# Replacements in a minibinder against a Bacillaceae response regulator

The target is a DNA-binding response regulator from Bacillaceae.

Target sequence, possibly a single domain: MGKRILVAEDEVRISHLLKMYLERETYTVELVADGELALKKALSESFDLIILDILMPGRDGFSVLEEVRKTKTTPVIMLSAKGESQDLKRGEELGANEYILKPFSPRDVVTKINALLS

Starting binder sequence: HKKSIKQKFNIITMLMIEYFKKNPEKLNEEVEDAFDEAFTALIDDNASPKKKLKAVKKLIKVLKKHSKDKEGKKFVKALEKIVKKIEKLLQ

Predicted structure:
């Protein structure tokens, strides 16, 4: 596919797994582990999709999404801990395209990404 | 012991990622099913150590069936060693 994905996630097991699965699908993947760097890269560089954890050091994922949506329509998938229906509603209002609850199946993530980028 | 067990499960998780990153062709359908189940359990903070072990042991069983080359056998032995340490800590 050749498309470029930003993964903003500070948990190494999750970020490295996502990179492994997405590169298998021929995506180019860039990892960032904090919200300020995630925002900087999302605004200054061109990505075809952003995977964005809600809980990150620095700036939380909702704040990153809100700022990105001021200028970009790039597809955004939020990574969320289970149990917070208010997070789902807030993300939808801010313009998230999909949600993935932790814990997740890597194949489900790839399926959602492929669908968004098809 | 709880922190030590968690660290050992994290080592297992990173070994799984490293192995399949280097050997993506080894993720056939049956192996990938077991890998997804194991990874999902390993990253679930609410999953018991017993549930995590069961999923990892299922992956090991499937790997022994499908990956009989030198590198695959080395990977299985590394996982089995850590599993045995976790089992000892859970006694």

All structures and binding outcomes here are computed predictions, not measurements.

## N10->G

Binder N10, in helix 1, lies against target R13 and hydrogen-bonds to it. After N10->G, the binder is predicted to hold the target more loosely than the starting design does. G10 makes no lasting target contact. The missing side chain, or glycine's poor helix propensity, may explain the loss. N10 stays.

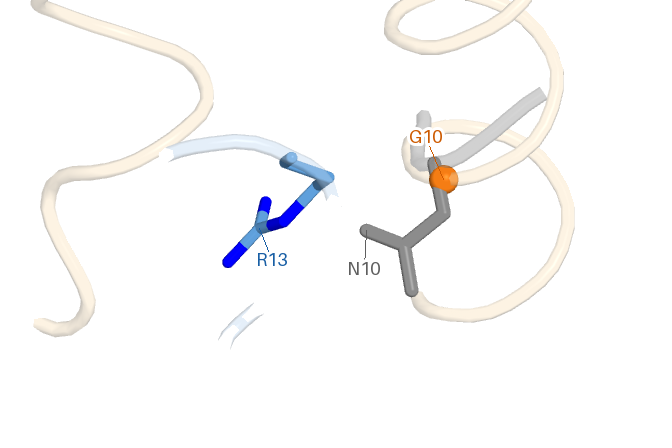
N10->G beside target R13, with the old side chain in gray, the new in orange and the target residue in blue. Only one of the repeated predictions is pictured each time, with dashes for its possible hydrogen bonds; the text counts only contacts that most of the models share.

## D36->S

Binder D36, in helix 2, hydrogen-bonds to target Y21 and S105, touches P106 and forms a salt bridge with R107. In this binder, D36->S has essentially no effect on predicted binding. S36 only grazes target S105 and P106, but binder E32 gains packing against target Y21 and a salt bridge with R107, which may compensate. D36 is retained.

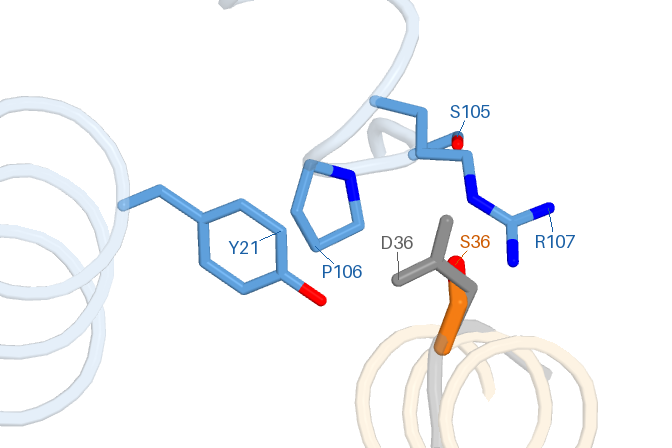
D36->S with target Y21, S105, P106 and R107.

## I17->L and P24->G

In helix 1, binder I17 contacts target R13, H16 and L17, while binder P24 rests against target R24. Against the starting design, the mutant with I17->L and P24->G wins on predicted affinity, and both replacements are carried forward.

The new leucine touches target H16, L17 and M20, and G24 hardly reaches target R24. Binder F20 gains contacts with target Y21 and R24, while binder N10 loses its hold on target R13. Leucine may fit the target helix better, but this mutant alone cannot separate the two replacements.

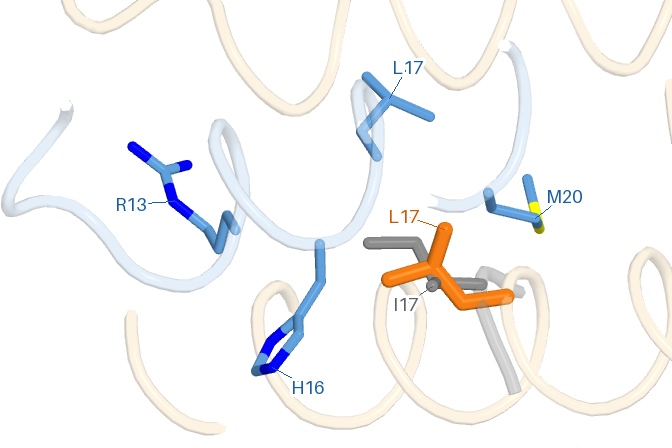
I17->L with target R13, H16, L17 and M20.

## T13->F

Binder T13, in helix 1, sits against target R13. Checked in silico, T13->F looks like an upgrade on the best design so far, and it is kept. F13 still touches target R13 and also reaches target L17. The ring probably covers more nonpolar surface than the short, polar threonine can.

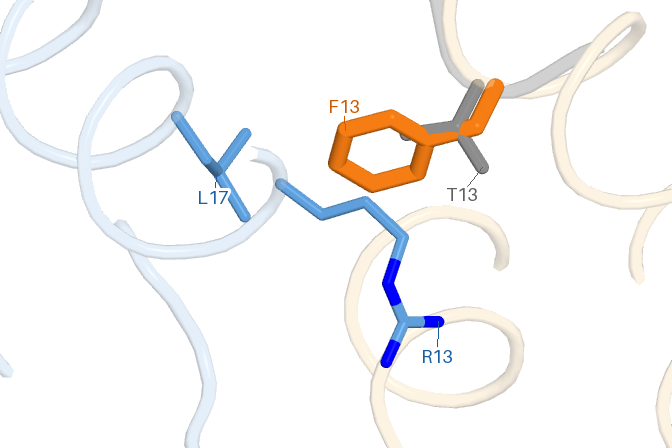
T13->F beside target R13 and L17.

## K81->A

Binder K81, in helix 4, has no persistent contact with the target. After K81->A, the binder is expected to hold on about as tightly as the best design so far. A81 makes no contact either, which likely explains the tie. The replacement is not adopted.

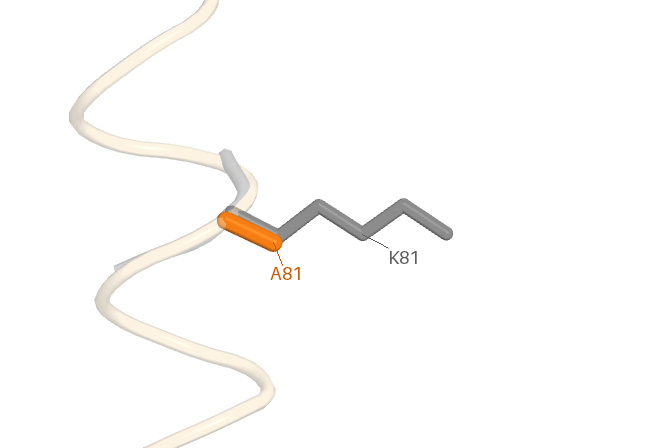
K81->A, with no target residue near enough to draw.

## A41->L

Binder A41 lies in helix 2 but does not engage the target. Introducing A41->L leaves modelled binding about the same. Binder I43 gains a contact with target I14, but the leucine itself finds no partner, so its added bulk apparently goes unused. A41 stays.

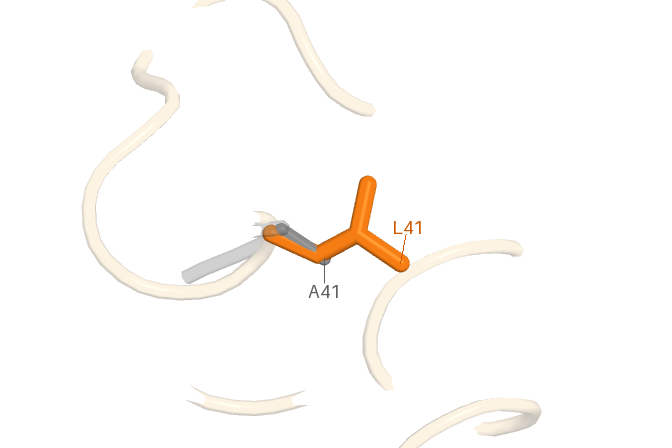
A41->L, with no target residue within drawing range.

## N10->F and K21->P

In helix 1, binder N10 now only brushes target R13, and binder K21 lies against target M20. Against the best design so far, the mutant with N10->F and K21->P ties on predicted affinity.

F10 settles against target R13, while P21 gives up target M20 and just grazes R24. A gain at one site could mask a loss at the other, or both could be neutral. Neither is kept.

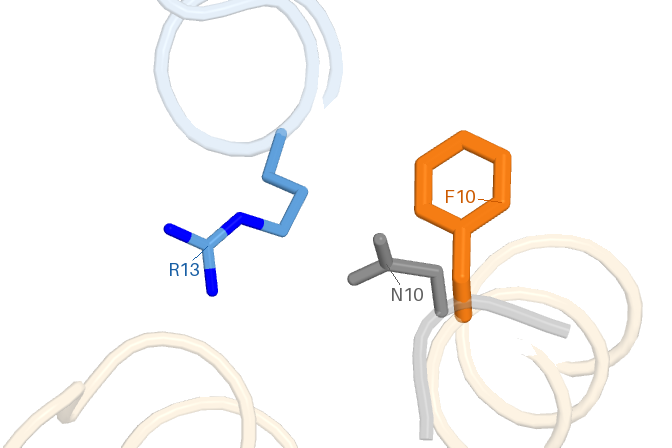
N10->F beside target R13.

## K21->F and E32->R

Binder K21 touches target M20, and binder E32, in helix 2, forms a salt bridge with target R24. In the computed comparison, K21->F with E32->R looks like a downgrade.

F21 keeps the contact with target M20, and its backbone hydrogen-bonds to R24. R32 loses the salt bridge and scarcely meets target R107. A positive charge near these arginines is a plausible cause, though it is not tested alone. Both replacements are dropped.

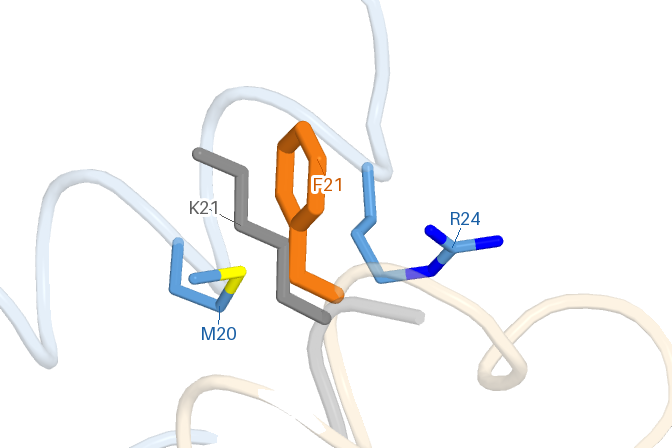
K21->F with target M20 and R24.

## D36->M and F39->N

Binder D36 hydrogen-bonds to target S105 and the R107 backbone, and pairs with the charge of R107. Binder F39, also in helix 2, covers target L17, M20 and Y21. After D36->M and F39->N, the predicted hold is far looser than that of the best design so far.

M36 touches target Y21, P106 and R107 without polar bonds, and N39 retains only target L17. Binder T40 also loses its hydrogen bond to the target F104 backbone. Weakening polar anchoring and hydrophobic packing together probably explains the large drop. Neither replacement is kept.

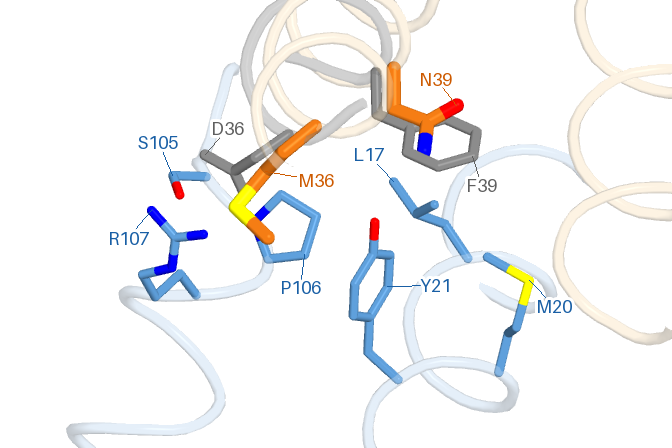
D36->M and F39->N with target L17, M20, Y21, S105, P106 and R107.

## F20->M

Binder F20, in helix 1, contacts target M20, Y21 and R24. When introduced into this binder, F20->M improves predicted binding, and it is carried forward.

The methionine keeps target M20 and Y21 but not R24, and binder E29 gains a salt bridge with target R107. That bridge also appears in mutants that tie or lose, so the contacts do not readily explain the gain. A flexible side chain may simply fit better here.

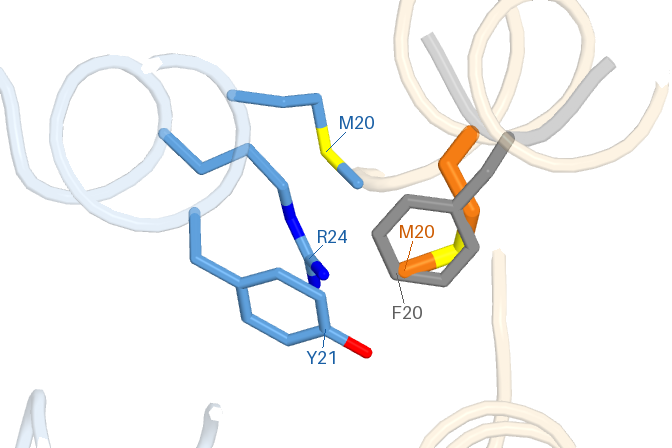
F20->M with target M20, Y21 and R24.

## L17->A

Binder L17 spans target H16, L17 and M20. Against the best design so far, the L17->A mutant loses on predicted affinity. Alanine reaches only target M20, suggesting that this site needs a longer side chain to cover the target helix. The leucine stays.

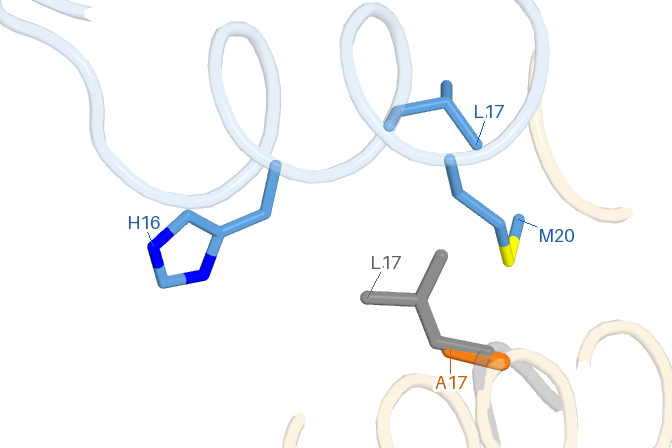
L17->A with target H16, L17 and M20.

## G24->P

The backbone of binder G24 hydrogen-bonds to target R24. In silico, the reversion G24->P makes little difference. Proline has no stable target contact, so that bond seems dispensable. The tie also suggests that I17->L supplies most of the gain in the earlier pairing with P24->G. G24 remains.

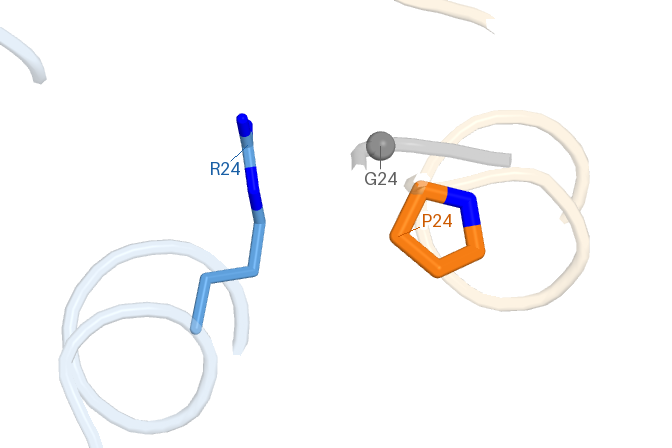
G24->P beside target R24.

## F39->V

Binder F39 lies across target L17, M20 and Y21. After F39->V, the binder is predicted to grip more loosely than the best design so far.

V39 touches target L17 and P106 but loses M20 and Y21. Binder L17 also parts from target M20, and binder M20 from target Y21. The ring therefore appears to support a shared hydrophobic cluster that valine is too small to complete. F39 is retained.

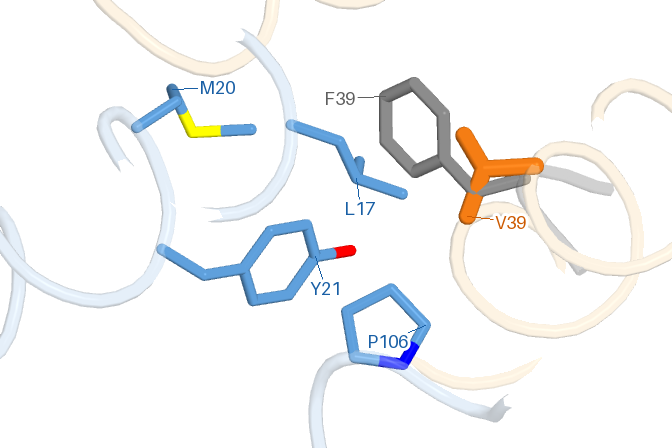
F39->V with target L17, M20, Y21 and P106.

## D36->L

Binder D36 nestles against target S105 and R107, hydrogen-bonding to the serine and to the arginine's backbone. Introducing D36->L impairs modelled binding.

L36 contacts target Y21, P106 and R107 but cannot make those bonds, and binder E29 loses its salt bridge with target R107. Given the earlier tie with serine, the site seems to prefer a small polar residue to a bulkier nonpolar one, without strictly requiring charge. D36 stays.

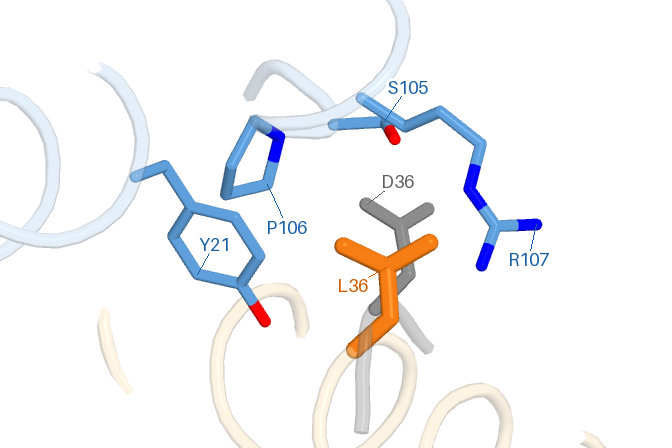
D36->L with target Y21, S105, P106 and R107.

## D33->E

Binder D33, in helix 2, forms a salt bridge with target R107. Against the best design so far, the D33->E mutant ties on computed affinity. E33 only skims the arginine, perhaps at little cost because binder E29 and D36 also engage it. The replacement is not adopted.

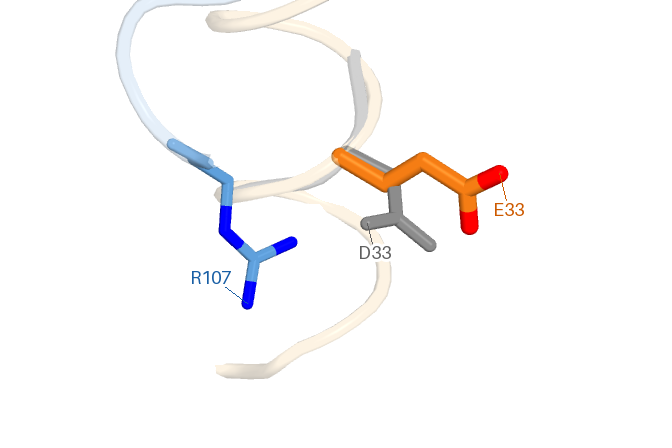
D33->E beside target R107.

## K21->V

Binder K21 leans on target M20. Assessed computationally, K21->V looks neutral. Valine makes only a glancing contact with that methionine, suggesting that packing from this position contributes little. K21 remains.

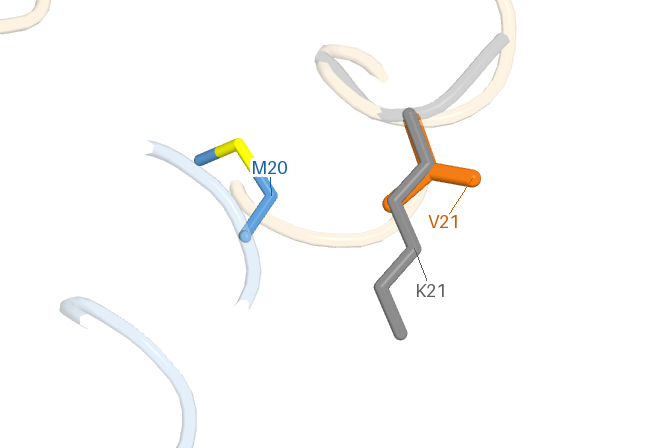
K21->V beside target M20.

## F39->N and D44->N

Binder F39 covers target L17, M20 and Y21, while binder D44, in a loop, touches target P103. After F39->N and D44->N, the binder is expected to hold the target more loosely than the best design so far does.

N39 keeps target L17 and hydrogen-bonds to Y21 but loses M20, and N44 still touches target P103. The replacements are not separated here, but the F39->V result points to loss of the ring as the likelier cause. Both are dropped.

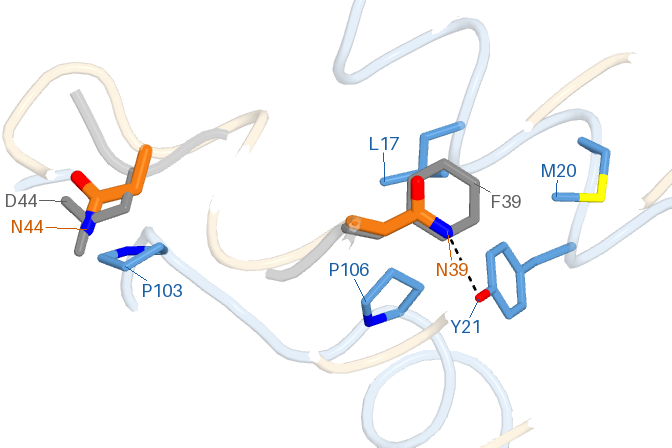
F39->N and D44->N with target L17, M20, Y21, P103 and P106.

## I43->L

Binder I43, at the end of helix 2, contacts target L17 and F104. In this binder, I43->L has no appreciable effect on predicted binding. L43 meets target R13 and I14 instead, apparently trading one patch for another of similar value. I43 stays.

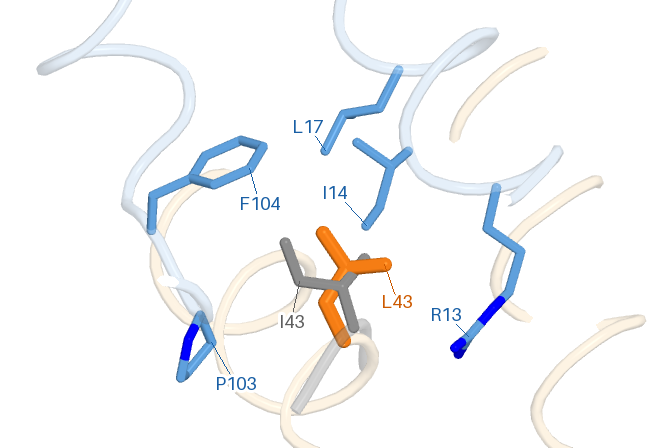
I43->L with target R13, I14, L17, P103 and F104.

## The design with T13->F, I17->L, F20->M and P24->G

The best design overall carries these four replacements. It is predicted to bind far better than the starting design, and its interface is modelled with confidence.

Final binder sequence: HKKSIKQKFNIIFMLMLEYMKKNGEKLNEEVEDAFDEAFTALIDDNASPKKKLKAVKKLIKVLKKHSKDKEGKKFVKALEKIVKKIEKLLQ

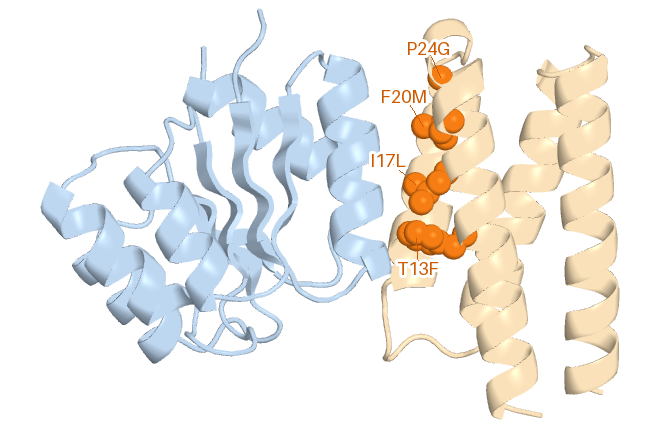
The final complex, with the target in pale blue, the binder in pale orange and side chains that differ from the start as orange spheres.

The predictions favor a binder that covers target L17, M20 and Y21 with well-fitted hydrophobic side chains. On the binder, these are phenylalanine at 13 and 39, leucine at 17 and methionine at 20. Size alone is not enough, since methionine outperforms phenylalanine at 20.

Beside this cluster, the predictions favor a small polar residue at binder position 36, where aspartate bonds to target S105 and the R107 backbone. Binder T40 adds a hydrogen bond to the target F104 backbone. Acidic binder residues face the target's arginines, with E29 and D33 at R107, E32 at R24 and D45 at R13, although not every salt bridge appears necessary.

The replacements to avoid in the binder are glycine at 10, alanine at 17, smaller or polar residues at 39, bulky nonpolar residues at 36 and, less certainly, a positive charge at 32. The single replacements tried at 21, 24, 33, 41, 43 and 81 leave predicted binding about the same.